A tryptophan on a β-strand marks one end of the site examined on a bacterial dTDP-4-dehydrorhamnose 3,5-epimerase, a largely nonpolar stretch of sheet bordered by loops. All complexes were computer models, and every binding outcome was predicted from them rather than measured.

Target sequence: MVEGLEIRELTVHEDQRGWLVEILRDDESDYTPVMSYLSMTRSGLLRGPHEHREQTDCFCFVGNFRLYVWDNRKDSSTYLEKKVIDTKGIPTMAIVPAGIVHAYKNIGSSDGLVINMPDRLFMGEGKAEPVDEIRHEDDPSSPFQIED

Starting minibinder, 69 residues: NAIEVDEMQLEILFAWHQALADIYEKRGNTNVKREVEETDEKVILSLTYIAPDGGERRVDFPFNPKKAH

This is the structural model for those sequences.
């Protein structure tokens, strides 16, 4: 069990009137996001691997994504454990704590939507701080390699 | 250029719009209101609010809906 990592399908409630999807409820989780942003990832492209020193990410994937996570917390009982999860077109939420290296690849045939609701402001209050990101994607010696 | 979105993506964006409003309220903004402008050619999701410094603010997120086949 990777402590603090949560990956689950979002429930899509559908009836004659339409659709209802809940992304995050503060009465069911103590996770408190402070901002949100979204991006589109083109078919076949990858983002990451990277991690944060302090930030937790809360992603929502809409599309067919392959998610890769590694526990890079040296004091963790799951240190260097890897998980690979395919969303298969089902909207999927992932809470990814600091120290969890992560990447995602759009393995679908169309553009995929990725929403993030992190618990830290990008570059801090007023954008006065450095980016909280440790990038691994250009390090061929890292243990965080994607072998597809 | 605004991002093109299909029907499922747009439904998720409507849910995200509400979640974004909740985030803004928790950050100390008041009078946070969601607005949607929807035509055949565009969808604009907007928030209007009063910032903690008392300033009236607006943020817009434009999208282009894909046509169904």
């Amino acid at each position: 069990m990777v402590e603090g990592l949560e990956i689950r399908e979002l429930t899509v409630h559908e009836d004659q009137r339409g659709w209802l999807v809940e992304i995050l409820r503060d009465d069911e989780s103590d996770y408190t996001p402070v901002m949100s942003y979204l991006s589109m990832t083109r078919s076949g492209l990858l983002r990451g691997p990277h991690e944060h020193r302090e930030q937790t990410d809360c992603f929502c994937f809409v599309g067919n994504f392959r998610l890769y996570v590694w526990d890079n917390r040296k004091d963790s009982s799951t240190y260097l454990e890897k998980k690979v999860i395919d969303t298969k077109g089902i909207p999927t939420m992932a809470i990814v704590p600091a120290g969890i290296v992560h990447a995602y690849k759009n393995i679908g045939s169309s553009d995929g939507l990725v929403i993030n609701m992190p618990d830290r402001l990008f570059m801090g209050e007023g954008k006065a701080e450095p980016v909280d990101e440790i990038r691994h994607e250009d390090d061929p010696s890292s243990p965080f390699q994607i072998e597809d | 250029n605004a991002i093109e979105v299909d029907e499922m993506q747009l439904e998720i964006l409507f849910a995200w719009h509400q979640a974004l409003a909740d985030i803004y309220e928790k950050r100390g903004n008041t009078n946070v209101k969601r607005e949607v402008e929807e035509t055949d050619e565009k969808v604009i999701l907007s928030l209007t609010y009063i910032a903690p410094d008392g300033g009236e603010r607006r943020v817009d997120f434009p999208f282009n809906p894909k046509k169904a086949h």

The binder met the site mainly through its first helix. Its Trp16 hydrogen-bonded to target Ser36 and lay against target Leu38 and Ile115, while its strand residues Ile3 and Phe63 touched target Met40 and Leu38, respectively. Each replacement was made in the current lead, initially this starting binder.

Predicted binding after Ile23 to Leu was far worse than that of the current lead. The isoleucine, on the first helix, had rested against target loop residues Pro33, Val34, Met35 and Met117, and the variant could not be placed reliably. Since leucine is equally large and nonpolar, side-chain shape probably mattered here.

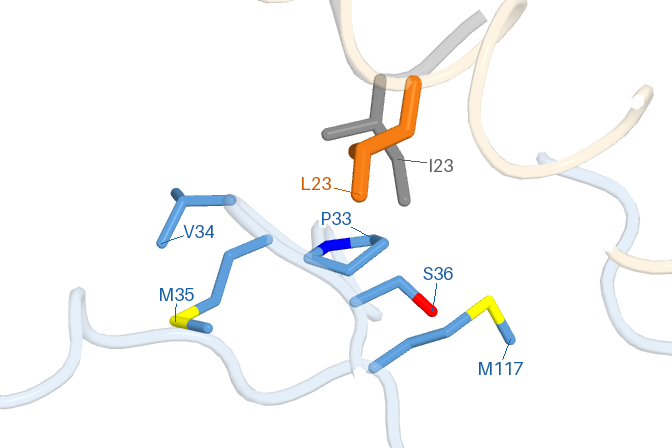
Binder Ile23 to Leu is shown with the old side chain gray, the new one orange, and target residues including Pro33, Val34, Met35 and Met117 blue. Each close-up shows one of several predicted models, with close polar atoms joined by dashes; the text counts only contacts that most of the models share.

Against the current lead, Ile12 to Met was predicted to lose heavily on binding. Ile12 had joined the helix to a nonpolar patch of target Val21, Val62 and Pro91. No dependable complex emerged with methionine, whose longer chain may have crowded this patch.

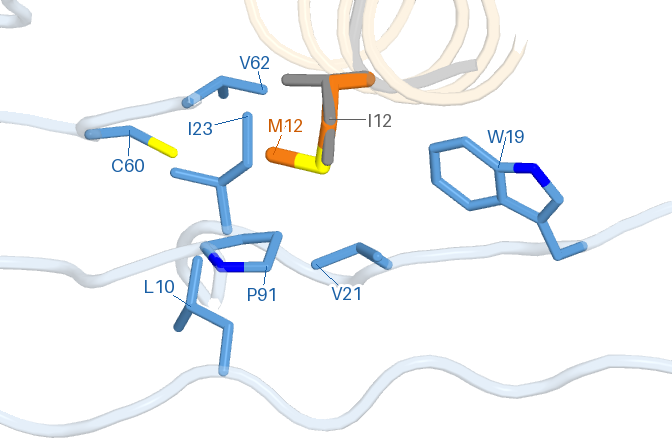
Binder Ile12 to Met is shown near target Val21, Val62 and Pro91.

Lys26 to Arg produced tighter predicted binding. The lysine, late in the helix, had formed a salt bridge with target Asp26. Arginine instead lay against target Thr32 and hydrogen-bonded to the backbone of target Pro33, plausibly helped by its reach and its several donor groups. This variant became the current lead.

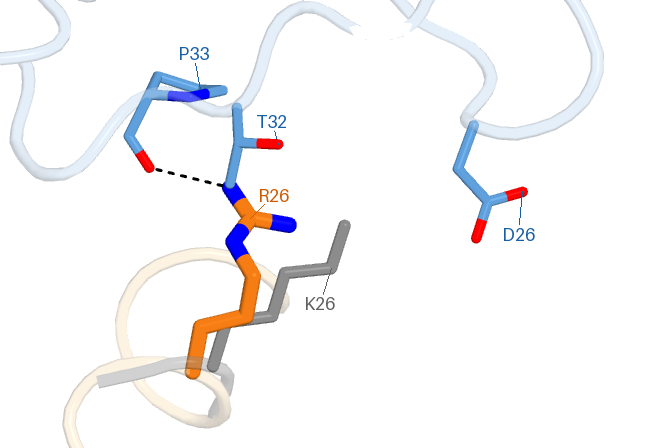
Binder Lys26 to Arg is shown with target Asp26, Thr32 and Pro33.

The computed effect of Ile23 to Glu on binding was strongly negative. Isoleucine had covered target Pro33, Val34 and Met35, whereas the variant found no convincing position. A carboxylate would probably be costly to bury against these nonpolar residues.

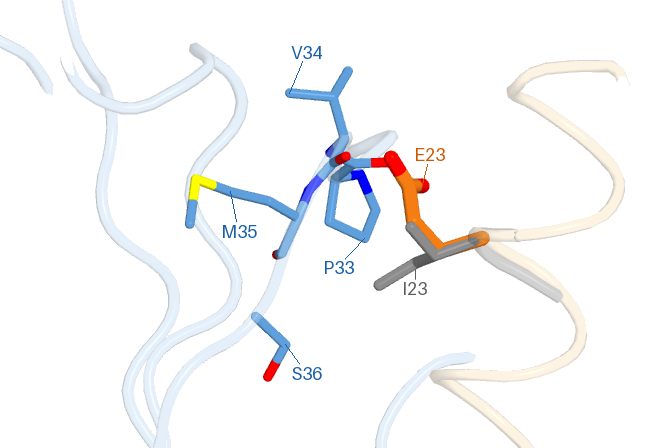
Binder Ile23 to Glu is overlaid on the earlier pose beside target Pro33, Val34 and Met35.

The Met8 to Glu variant was predicted to bind far worse than the current lead. Met8, early in the helix, had touched target Pro91, and a charged group likely made a poor partner for that ring. The variant's own contacts could not be assigned.

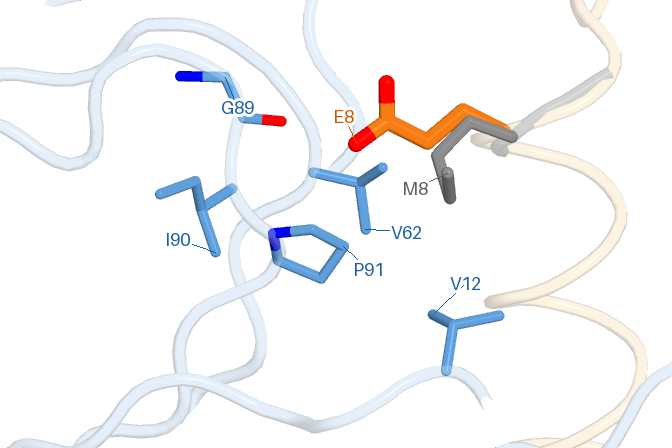
Binder Met8 to Glu is overlaid on the earlier pose near target Val12, Val62 and Pro91.

Two replacements were made together, Glu7 to Val and Ala15 to Leu, and the outcome was a steep decline in predicted binding. On the helix, Glu7 had contacted target Trp19, and Ala15 had faced target Val21 and Ile23. The new complex was too uncertain to interpret, and this variant alone could not separate the two effects.

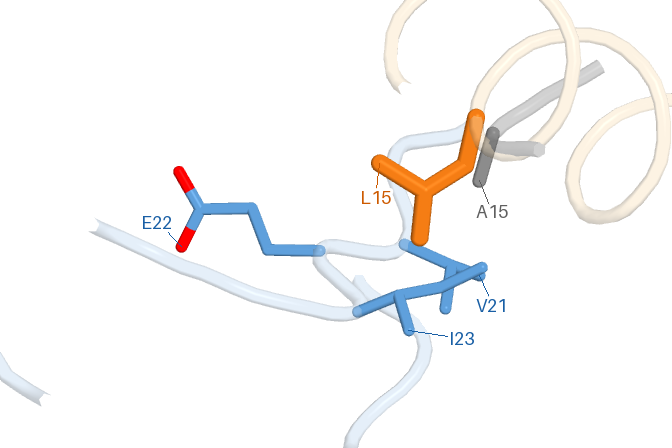
Binder Ala15 to Leu is overlaid on the earlier pose beside target Val21 and Ile23.

Modelled binding after Arg26 to His was far worse than that of the current lead, with no reliable placement. Histidine was probably too short to reproduce arginine's contact with target Thr32 and its hydrogen bond to the target Pro33 backbone.

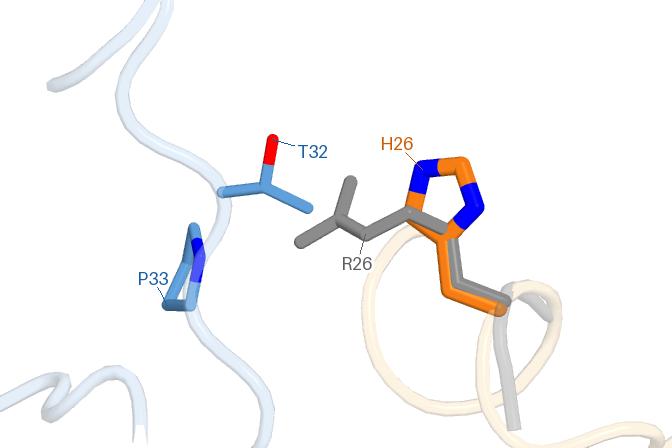
Binder Arg26 to His is overlaid on the earlier pose with target Thr32 and Pro33.

Against the current lead, Arg27 to Leu was expected to lose by a wide margin. This helix arginine had leaned on target Leu121 and formed a salt bridge with target Glu125. Leucine offers nonpolar surface but no charge, which may explain why the variant lacked a well-defined complex.

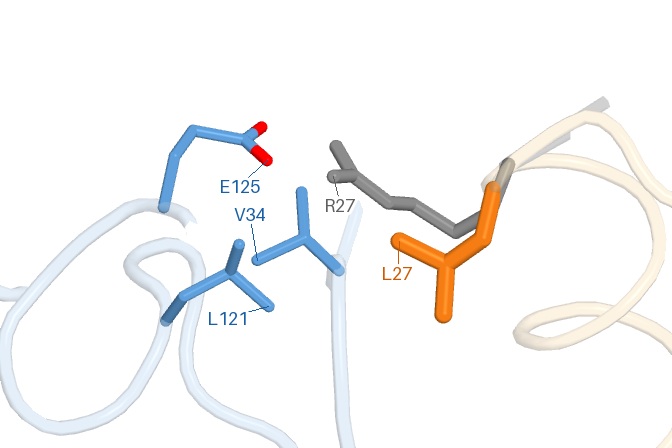
Binder Arg27 to Leu is overlaid on the earlier pose near target Val34, Leu121 and Glu125.

Ala15 to Leu, made alone, produced much weaker predicted binding and no trustworthy arrangement. Alanine's methyl group already reached target Val21 and Ile23, so leucine probably had too little room between helix and sheet. This replacement was therefore sufficient for a loss like that of the earlier pair, although the effect of Glu7 to Val remained unknown.

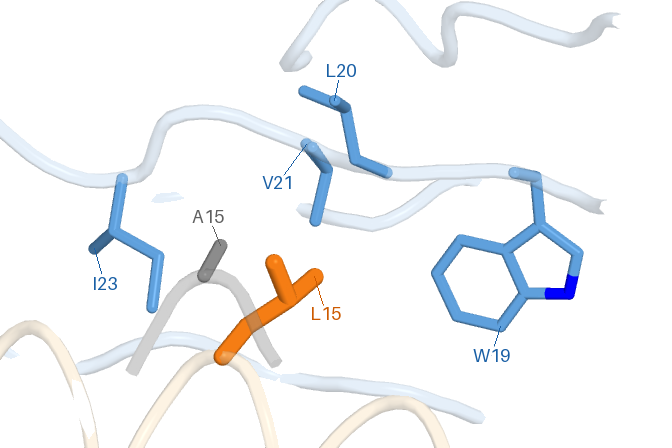
Binder Ala15 to Leu is shown with target Trp19, Val21 and Ile23.

The effect of Glu11 to Lys on predicted binding was strongly positive. Both side chains lay against target Trp19, but lysine added a salt bridge to target Glu14, suggesting that this part of the helix benefited from complementing the target's negative charge. Elsewhere, binder Gln9 gained a hydrogen bond to the backbone of target Val62, and binder Phe14 came against target Trp19. Lys11 was carried forward.

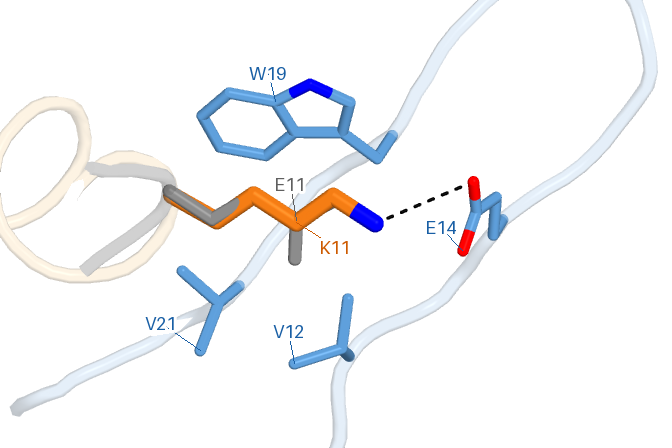
Binder Glu11 to Lys is shown with target Glu14 and Trp19.

The Arg26 to Leu variant was judged far worse than the current lead in computed binding, and its position was unresolved. Arginine had engaged target Thr32 and Pro33. Leucine's shorter side chain cannot donate a hydrogen bond, which likely cost it the link to that loop's backbone.

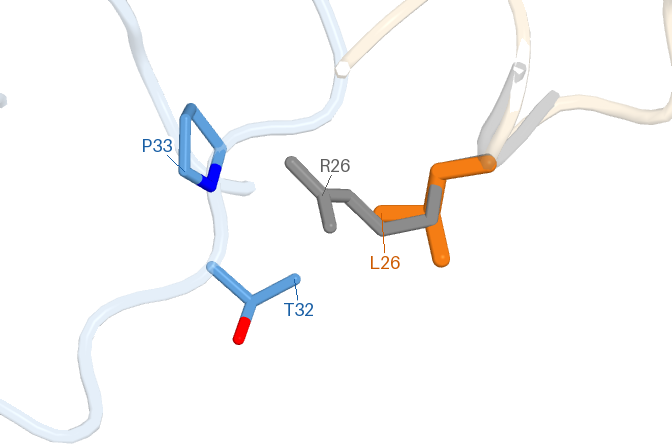
Binder Arg26 to Leu is overlaid on the earlier pose beside target Thr32 and Pro33.

Arg26 to Thr was combined with Arg27 to Phe, and predicted binding declined sharply. The pair removed the groups that had bonded to the target Pro33 backbone and paired with target Glu125, leaving no credible complex. Either loss could have contributed, as single replacements at both positions had also fared badly.

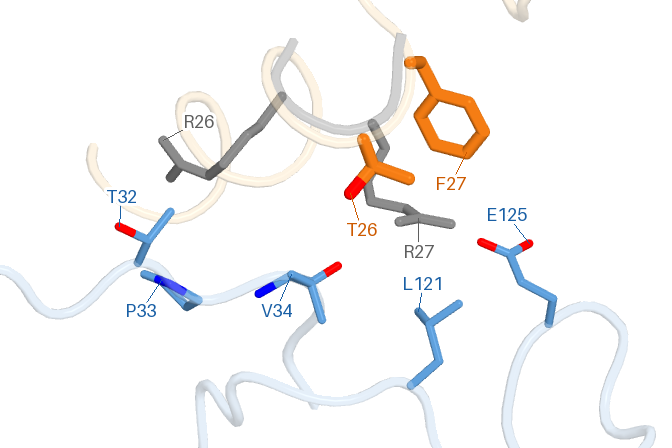
Binder Arg26 to Thr and Arg27 to Phe are overlaid on the earlier pose near target Thr32, Pro33, Leu121 and Glu125.

Predicted binding after Lys42 to Arg was on par with that of the current lead. Neither side chain made a lasting target contact from this position on the binder's third strand, and the charge was unchanged. The lead kept its lysine.

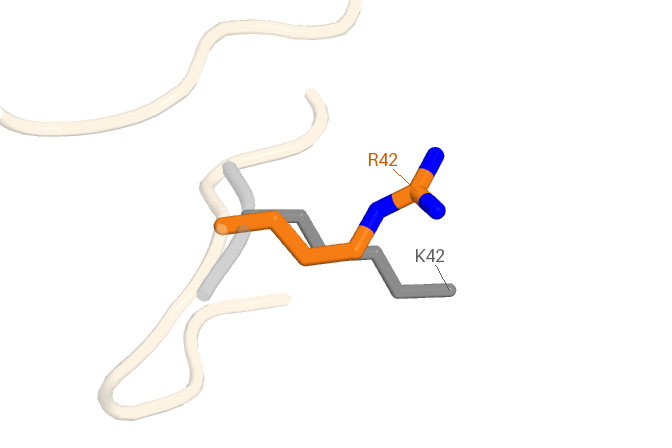
Binder Lys42 to Arg is shown, with no target residue close enough to draw.

Against the current lead, Lys11 to Leu with Ile23 to Tyr was predicted to lose badly. Leucine could not retain the salt bridge to target Glu14, and tyrosine may have been too bulky where isoleucine had met target Pro33, Val34, Met35 and Met117. The variant had no dependable placement, and neither replacement could be singled out.

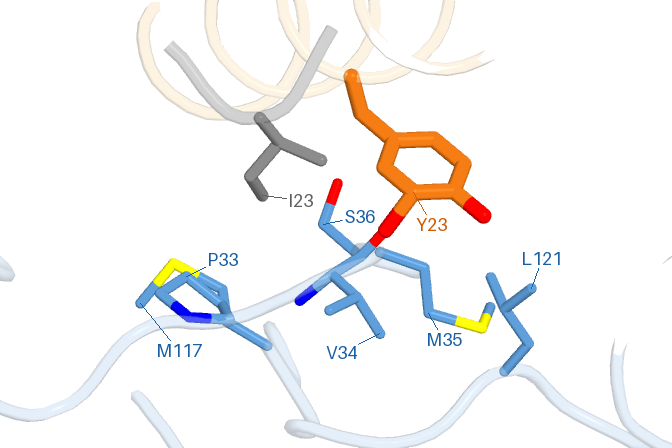
Binder Ile23 to Tyr is shown with target Pro33, Val34, Met35 and Met117.

Ile12 to Val together with Ala19 to Val produced tighter modelled binding. Binder Val12 still touched target Val62 and Pro91 but no longer reached target Val21. Two helical turns along, Ala19 had only grazed target Met117, whereas Val19 sat against both that residue and target Ile23. Better filling at position 19 was a plausible cause, but the replacements were not tested separately. Both entered the current lead.

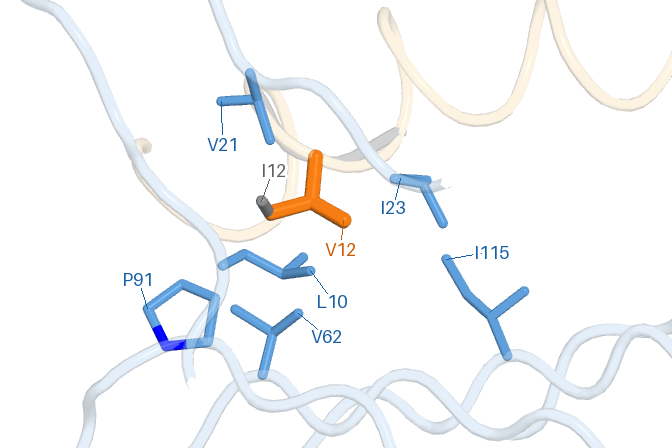
Binder Ile12 to Val is shown with target Val21, Val62 and Pro91.

The predicted effect of Gln18 to Lys with Leu45 to Lys was strongly negative, and the binder could not be positioned with confidence. Neither Gln18 on the helix nor Leu45 on the third strand had consistently touched the target, so contacts did not explain the result. A disturbance of the binder's own fold was one possibility.

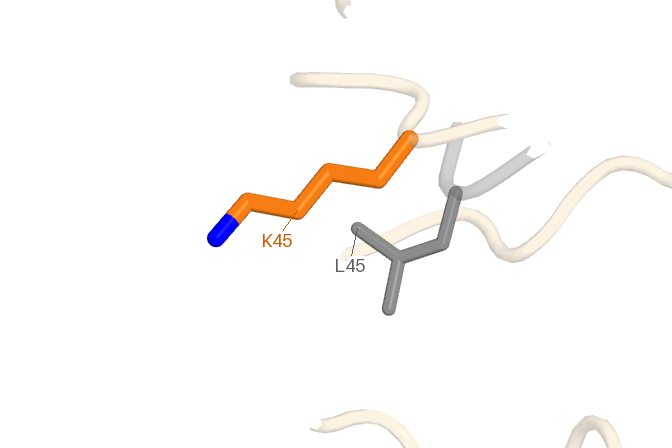
Binder Leu45 to Lys is overlaid on the earlier pose, with no target residue close enough to draw.

The variant carrying Phe14 to Tyr and Phe63 to Leu was judged about equivalent to the current lead in predicted binding. Tyrosine preserved the aromatic contact with target Trp19, while Leu63, on the fourth strand, gave up steady contact with target Leu38. Binder Trp16 gained packing against target Ser36, and binder Val19 lost it against target Met117. These shifts may have been minor or may have cancelled, and neither replacement was kept.

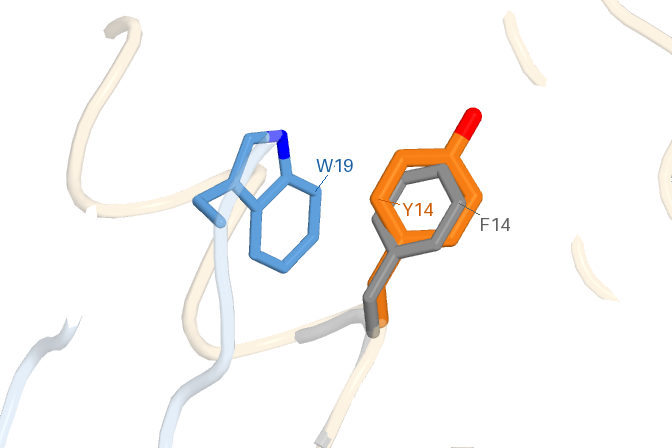
Binder Phe14 to Tyr is shown beside target Trp19.

The best design overall carried Glu11 to Lys, Ile12 to Val, Ala19 to Val and Lys26 to Arg. Its interface was modelled with confidence, and its predicted binding was far better than that of the starting binder.

Final sequence: NAIEVDEMQLKVLFAWHQVLADIYERRGNTNVKREVEETDEKVILSLTYIAPDGGERRVDFPFNPKKAH

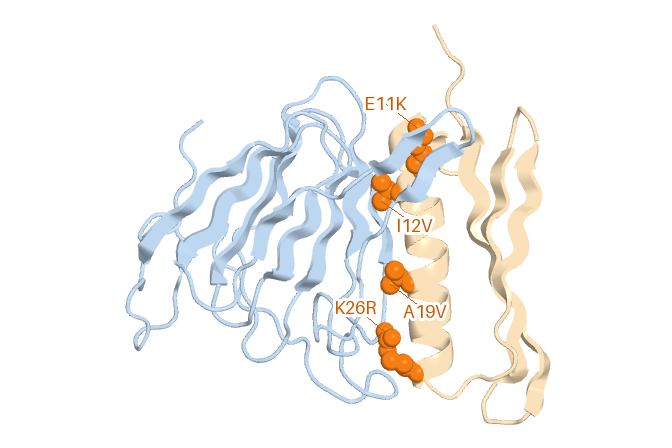
The whole final complex is shown with the target pale blue, the binder pale orange, and side chains that differ from the start as orange spheres.

The predictions favored a binder helix with a closely fitted nonpolar face. That meant methionine at position 8 by target Pro91, a compact β-branched residue at 12 by target Val62 and Pro91, alanine at 15 over target Val21 and Ile23, and isoleucine at 23 against the target loop from Pro33 to Met35. Valines at 12 and 19 were favored as a pair. Binder Ile3, Gln9, Leu13 and Trp16 also formed part of the interface but were never varied.

Around this face, the models preferred long, positively charged side chains with specific partners: Lys11 for target Glu14, Arg26 for the target Pro33 backbone, and Arg27 for target Glu125. They tolerated arginine at 42, and tyrosine at 14 paired with leucine at 63. They disfavored longer side chains at 12 or 15, glutamate at 8 or 23, even leucine at 23, shorter or nonpolar substitutes for Arg26 and Arg27, and lysines introduced together at 18 and 45.